# A minibinder at the helix and loop of an acylphosphatase

A phenylalanine lies on a surface helix of the target, an acylphosphatase from Erwiniaceae, its aromatic ring flanked by glutamates and lysines. Beyond it, the helix runs into a loop of glycines and prolines. A 94-residue minibinder meets this site with its second and third helices.

Target sequence: MEKIAQKIRVTGRVQGVFFRDSTRQQAETQRLTGYAANLNDGSVEILLQGEPEAVEKVLFWIKAGGPPAARVDSVTCVSCALQETGGFTVR

Starting binder: MRERDRRKFEGLIEEYKRALKEKEEVLRELEKNPNTPEDRELIRILRNFVSNARELIEKLEKAVAEGDSSRARLYSELFEYPFERMEERVREVQ

All structures here are computer models, and every effect on binding is predicted from them, not measured. Each step alters the template, the best design so far, and its changes are carried forward only if the variant becomes the new template.

## The loop and the strand beyond it

If Arg44Lys/Phe83Glu is made in the starting binder, binding is predicted to be far poorer. Binder Arg44 forms a salt bridge with target Asp73 and lies against target Arg71 despite their like charges, while binder Phe83 has no lasting target contact. The variant cannot be placed reliably. Lysine lacks arginine's flat guanidinium group, and glutamate might disturb the binder's own fold, so either could be responsible.

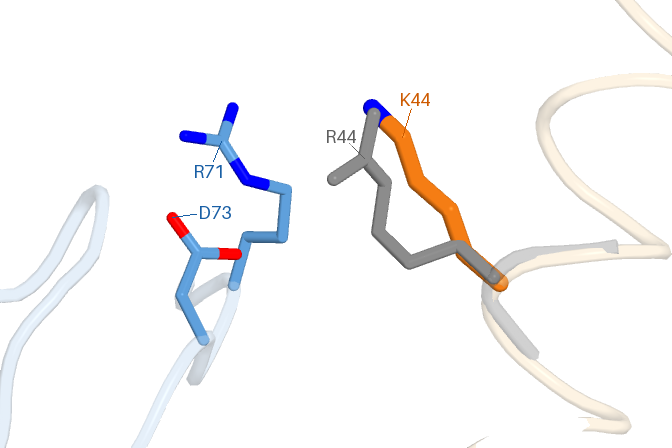
Arg44Lys overlaid on the template's pose near target Arg71 and Asp73, with the old side chain gray, the new one orange and target residues blue. These views use one predicted model apiece and draw its polar contacts as dashes; only those that persist from model to model count as bonds in the text.

Versus the template, the Leu74Phe/Arg85Asp variant is expected to be much the weaker binder. Binder Leu74 rests against target Glu53, Glu56 and Lys57, and binder Arg85 hydrogen-bonds to the target backbone from Ala64 to Pro67. No dependable pose emerges. Phenylalanine may be too bulky, and aspartate cannot donate hydrogen bonds to backbone carbonyls.

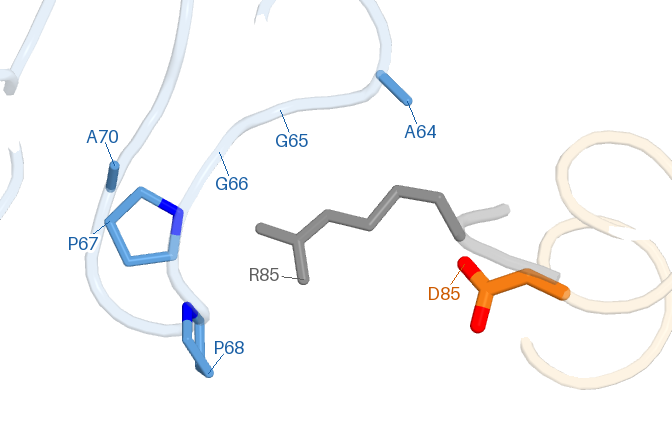
Arg85Asp overlaid on the template's pose beside target Ala64 to Pro68.

## Around the target's Phe60

The predicted effect of Lys59Ile/Glu92Leu is to weaken binding greatly. Binder Lys59 leans on target Phe60, whereas binder Glu92 only grazes target Pro68. Both replacements are hydrophobic, yet the variant finds no settled position, and the old contacts do not show why the loss is so large.

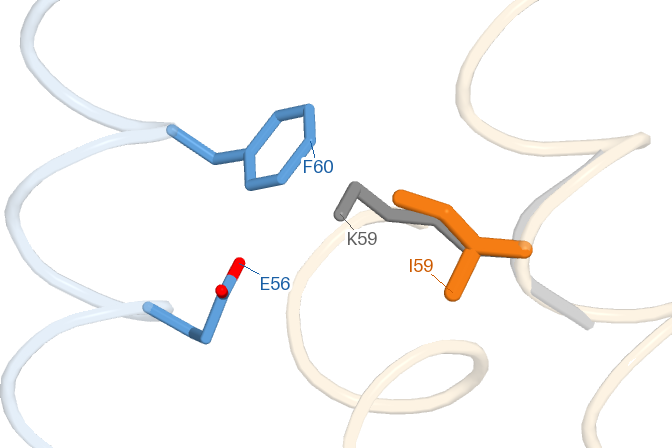
Lys59Ile overlaid on the template's pose near target Glu56 and Phe60.

The modelled grip of the Leu56His/Tyr75Gly variant loosens sharply. Binder Leu56 gives target Phe60 a nonpolar partner, and binder Tyr75 brushes target Glu56. The new pose is uncertain, but histidine plausibly brings unwelcome polarity to the ring, and glycine may destabilize the third helix.

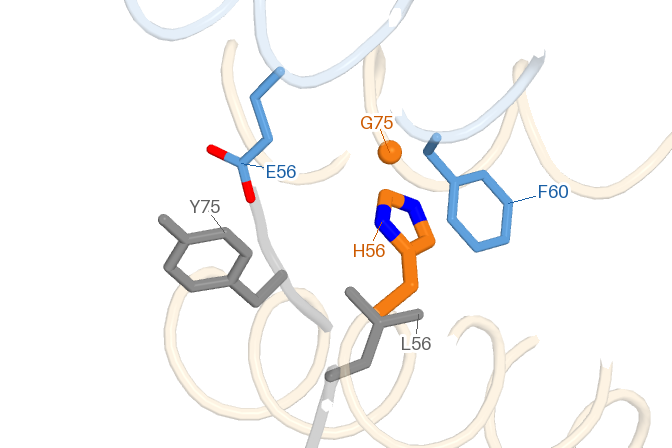
Leu56His/Tyr75Gly with target Glu56 and Phe60.

If Glu55Val/Leu56Met is made, binding is expected to be far poorer. Like its neighbour Leu56, binder Glu55 touches target Phe60, and it also pairs with target Lys63. Valine cannot form that salt bridge, and methionine is more flexible than leucine. Either may explain why no convincing complex forms.

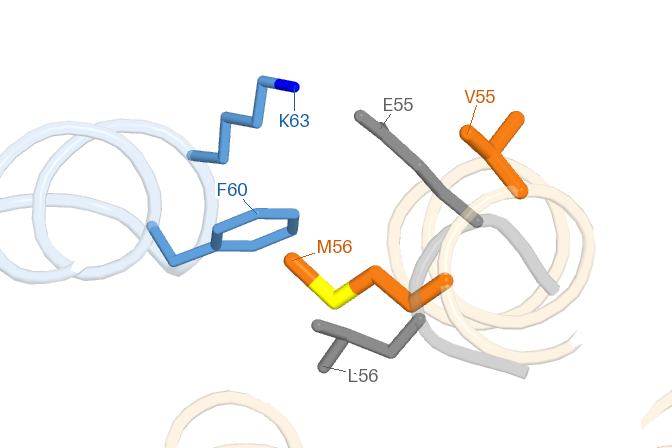
Glu55Val/Leu56Met overlaid on the template's pose near target Phe60 and Lys63.

## The flanks and the centre

Against the template, Arg44Asn/Leu74Tyr is predicted to bind much more weakly. Its placement is unresolved. Asparagine, short and neutral, cannot keep the salt bridge to target Asp73, while tyrosine may crowd the space that leucine fills beside target Glu53, Glu56 and Lys57.

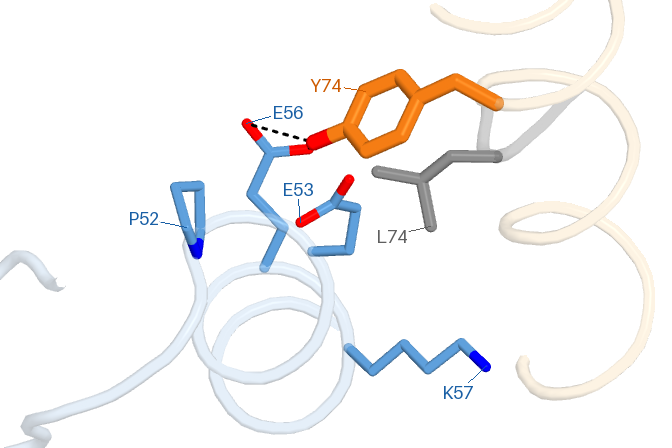
Leu74Tyr with target Pro52, Glu53, Glu56 and Lys57.

What Arg44His/Arg85Thr does to computed binding is weaken it, though less severely than the preceding steps. It removes the binder arginines that reach target Asp73 and the loop backbone. Shorter side chains presumably fall short of both, but there is no trustworthy pose to confirm this.

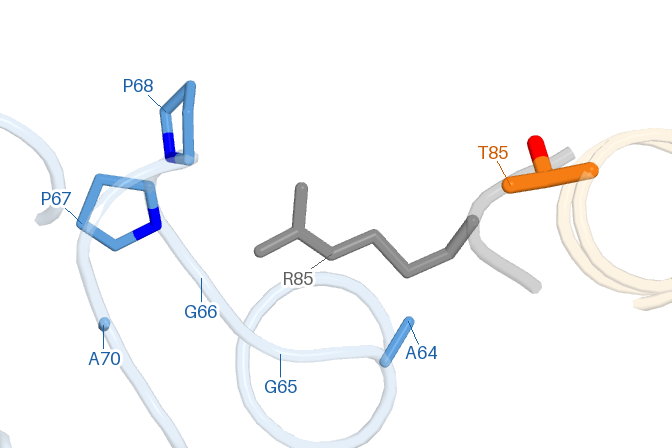
Arg85Thr overlaid on the template's pose beside target Ala64 to Pro68.

The predicted grip of the Leu56Tyr/Lys59Arg variant loosens greatly. Both original binder residues lie against target Phe60, and both replacements are larger. Crowding around the ring is a reasonable inference, although the model settles on no clear arrangement.

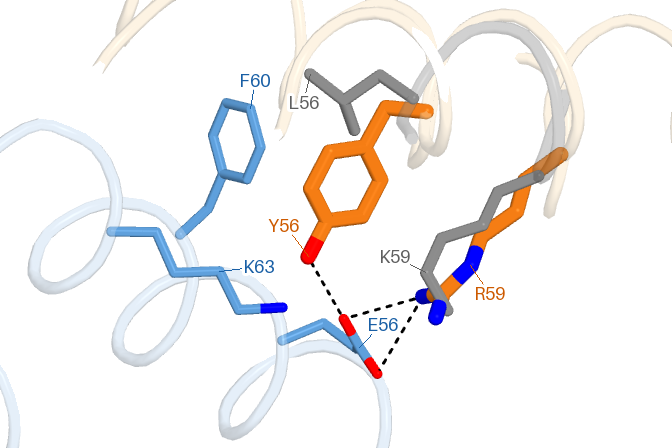
Leu56Tyr/Lys59Arg with target Glu56, Phe60 and Lys63.

With Arg44Gln/Asn48Ile, binding is predicted to be far poorer. Binder Asn48 hydrogen-bonds to the backbone of target Lys63, which an isoleucine side chain cannot do, and glutamine gives up the charge facing target Asp73. These losses may be why the variant has no well-defined position.

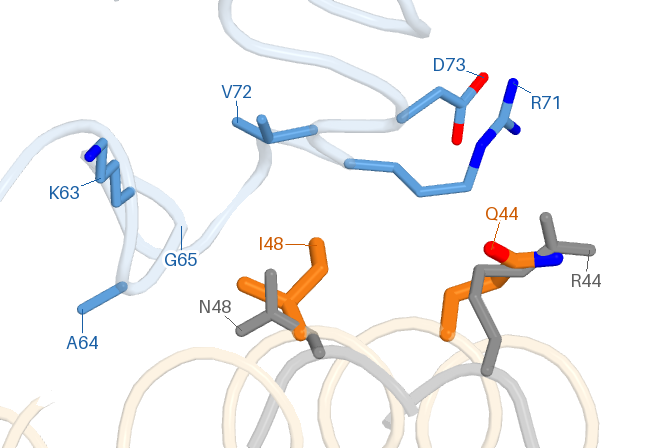
Arg44Gln/Asn48Ile with target Lys63 to Gly65 and Arg71 to Asp73.

Compared with the template, Leu78Glu/Glu92Gln is expected to be a far weaker binder. Binder Leu78 nestles against target Lys57 and Phe60, while binder Glu92 is peripheral. The variant docks unreliably, and a carboxylate forced against the aromatic ring is the likelier cause, though this step does not isolate it.

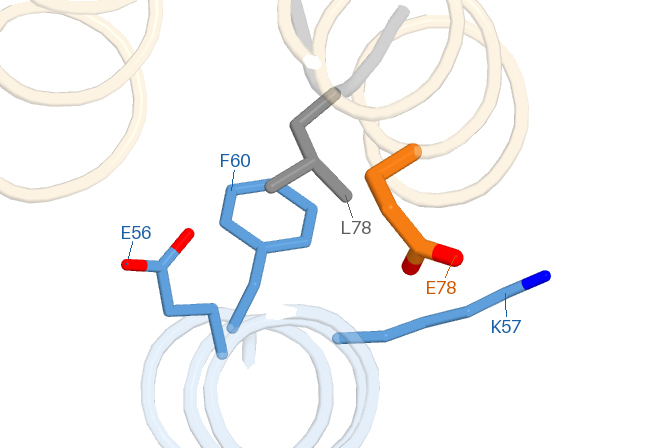
Leu78Glu with target Glu56, Lys57 and Phe60.

The computed effect of Arg44Tyr/Leu78Ile is to weaken binding. Tyrosine offers target Arg71 a flat surface but offers target Asp73 no charge, and isoleucine stays nonpolar beside target Phe60 but differs in shape. These partial likenesses may limit the damage, although the pose is again uncertain.

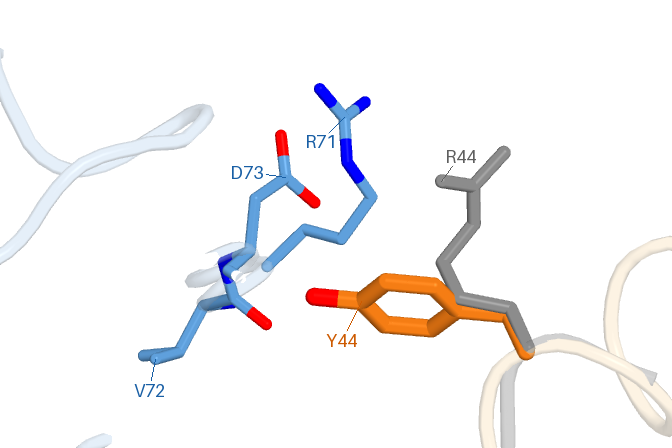
Arg44Tyr overlaid on the template's pose near target Arg71, Val72 and Asp73.

## Where the target helix meets the loop

The predicted grip of the Asn52Leu/Arg85Ala variant tightens greatly, and it becomes the template. Binder Asn52 touches target Lys63 and hydrogen-bonds to its backbone; leucine trades that bond for nonpolar contact with target Phe60, Lys63 and Ala64. Binder Ala85 gives up arginine's hydrogen bonds to the loop and simply rests on target Ala64. Elsewhere, binder Lys59 gains a salt bridge to target Glu56, and binder Tyr81 meets target Phe60. Added nonpolar surface, relief from a bulky arginine, or both may let the helices seat better.

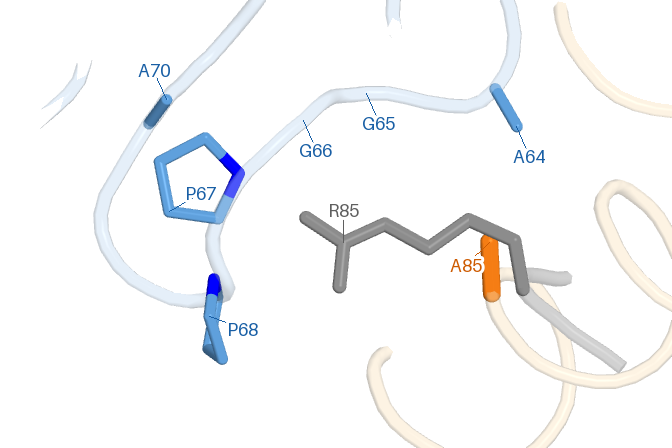
Arg85Ala with target Ala64 to Pro68 and Ala70.

If Pro82Gln/Val90Ala is made in this template, binding is expected to be poorer. Binder Pro82 has no steady partner, whereas Gln82 hydrogen-bonds to the backbone of target Phe60 and touches target Ala64. Binder Arg89 also gains a bond to the Ala64 backbone. However, binder Leu52 loses Ala64, and binder Lys59 and Tyr81 leave Phe60. Binder position 90 makes no steady target contact with either side chain, so any cost there is presumably within the fold.

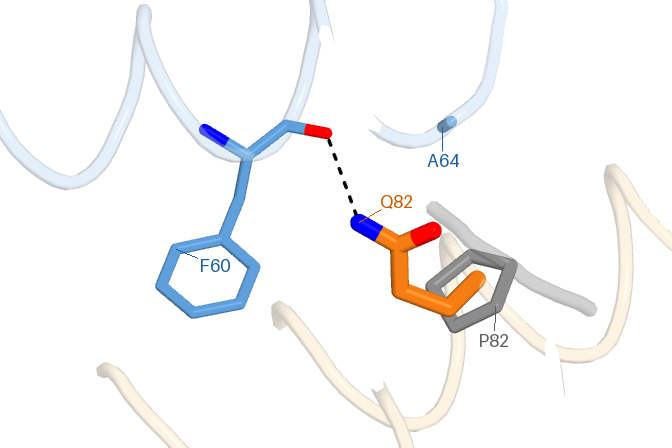
Pro82Gln with target Phe60 and Ala64.

Versus the template, Leu52Asn/Pro82Gln is predicted to be the stronger binder, and it is carried forward. Binder Gln82 again engages target Phe60 and Ala64, while the restored Asn52 recovers its bond to the backbone of target Lys63. Binder Arg44 and Arg89 gain bonds to the backbones of target Val72 and Ala64, respectively. Binder Tyr81 shifts from Phe60 to Ala64, as binder Lys59 withdraws from Phe60 and Ala85 from Ala64. Since Gln82 appears in both a loss and a gain, its value may depend on having asparagine at 52 or valine at 90.

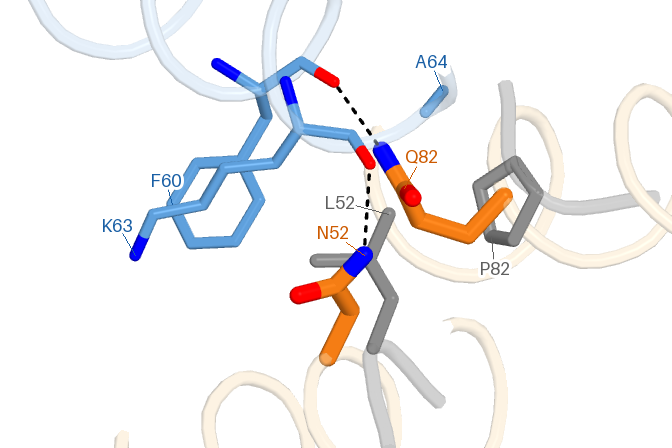
Leu52Asn/Pro82Gln with target Phe60, Lys63 and Ala64.

## The acidic patch and the loop backbone

What Arg71His/Tyr75Asn does to predicted binding is weaken it greatly. In the current template, the binder's own Arg71 forms a salt bridge with target Glu56, and binder Tyr75 lies against the same glutamate and hydrogen-bonds to it. The shorter replacements probably cannot reach it, and no reliable complex results.

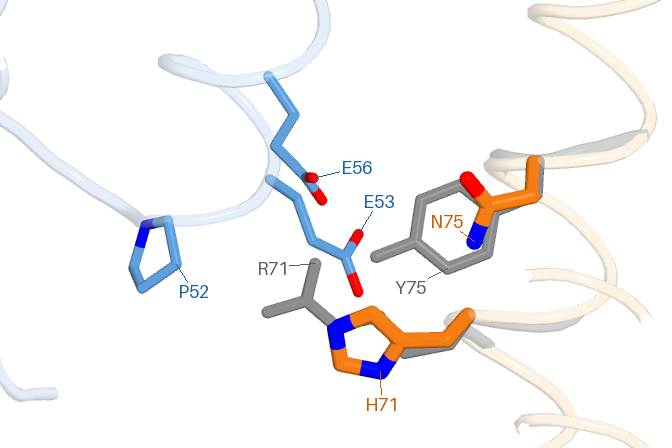
Binder Arg71His/Tyr75Asn overlaid on the template's pose near target Pro52, Glu53 and Glu56.

The modelled grip of the Ser70Tyr/Arg89Glu variant loosens sharply. Binder Ser70 hydrogen-bonds to target Glu53. Binder Arg89 bonds to the target backbone from Ala64 to Pro67 and at Ala70, much the role Arg85 plays in the starting binder. The variant's position is unclear, but glutamate would be expected to repel those carbonyls, and tyrosine may not fit serine's place.

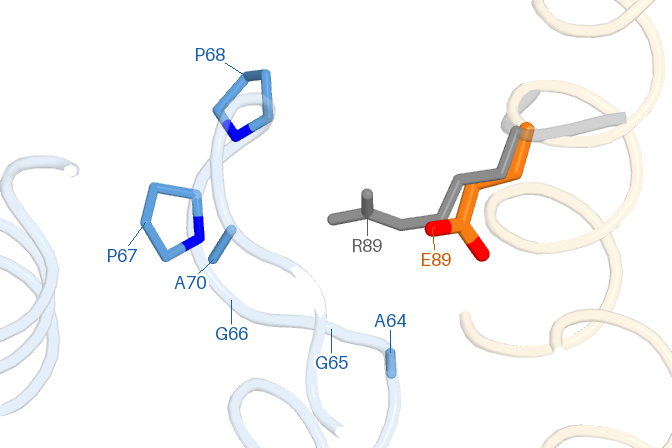
Arg89Glu overlaid on the template's pose beside target Ala64 to Pro68 and Ala70.

## Along the face of the target helix

If Asn48Ser/Leu56Ile is made, binding is predicted to be far poorer. Although both changes look mild, the model cannot place the variant securely. Serine may be too short to reach the backbone of target Lys63, and isoleucine, branched close to the main chain, may fit target Phe60 less well.

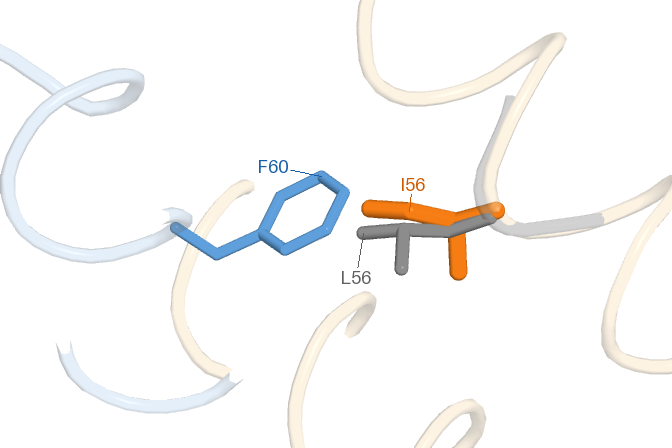
Leu56Ile overlaid on the template's pose near target Phe60.

Beside the template, Arg44Lys/Leu74Met is expected to be much the weaker binder. Binder Lys44 stays near the positive charge of target Arg71 but loses both the packing against it and the backbone bond to target Val72. Binder Met74 keeps leucine's contacts with target Glu53 and Lys57 and adds Glu56. The contacts point toward lysine as the liability, without clearing methionine.

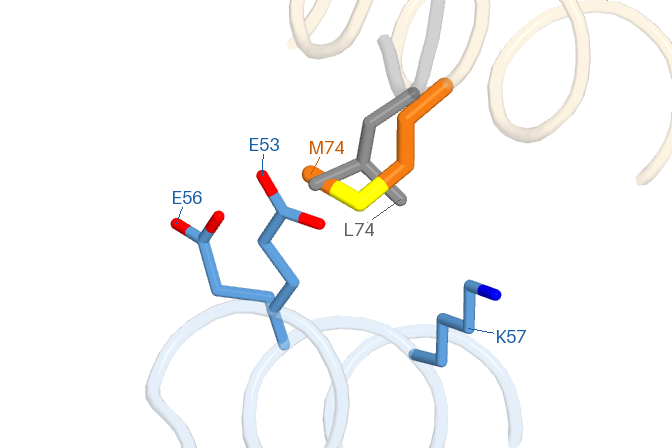
Leu74Met with target Glu53, Glu56 and Lys57.

The predicted effect of Tyr81Leu/Ala85Leu is to weaken binding. Binder Tyr81 lies against target Trp61 and Ala64, whereas Leu81 holds no steady contact, and binder position 85 only skims Ala64 either way. Binder Lys59 regains target Phe60, but binder Arg44, Arg71 and Arg89 lose their links to target Val72, Glu56 and Gly65, respectively. The aromatic ring may help position the wider interface.

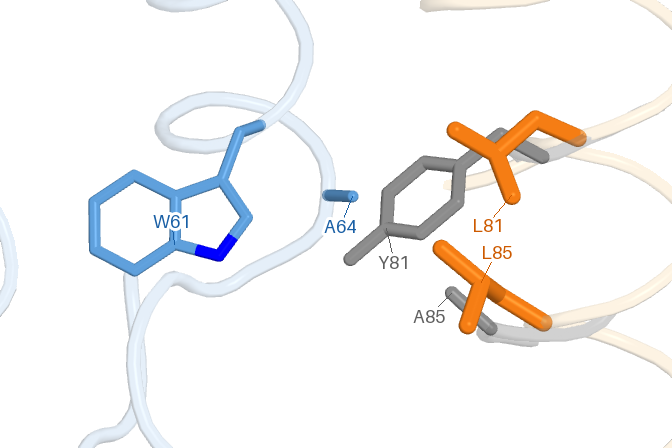
Tyr81Leu/Ala85Leu with target Trp61 and Ala64.

## The interface as a whole

The best design differs from the start by Pro82Gln/Arg85Ala, position 52 having returned to asparagine. It is predicted to bind far better than the starting binder, and its interface is modelled with confidence.

Final binder: MRERDRRKFEGLIEEYKRALKEKEEVLRELEKNPNTPEDRELIRILRNFVSNARELIEKLEKAVAEGDSSRARLYSELFEYQFEAMEERVREVQ

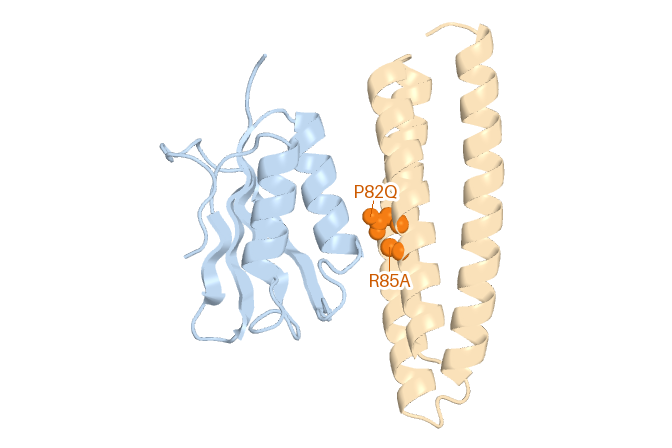
The final complex, with the target pale blue, the binder pale orange and the side chains changed by Pro82Gln/Arg85Ala as orange spheres.

The predictions favor a nonpolar centre, with binder Leu56 and Leu78 on target Phe60, binder Leu74 alongside, and binder Tyr81 against target Trp61. Around it they favor hydrogen-bond donors that reach the target's backbone: binder Asn48, Asn52 and Gln82 at the helix, and the longer Arg44 and Arg89 at the loop, together with a small alanine at 85. Complementary polar groups complete the rim, with binder Glu55 facing target Lys63, binder Ser70 facing target Glu53, and binder Lys59, Arg71 and Tyr75 facing target Glu56.

Because the changes come in pairs, the needs of any single position remain inferences. On that evidence, the predictions favor leaving the binder's central leucines free of added bulk, polarity or altered branching, keeping the ring at 81, and avoiding shorter or acidic replacements for its arginines at 44, 71 and 89.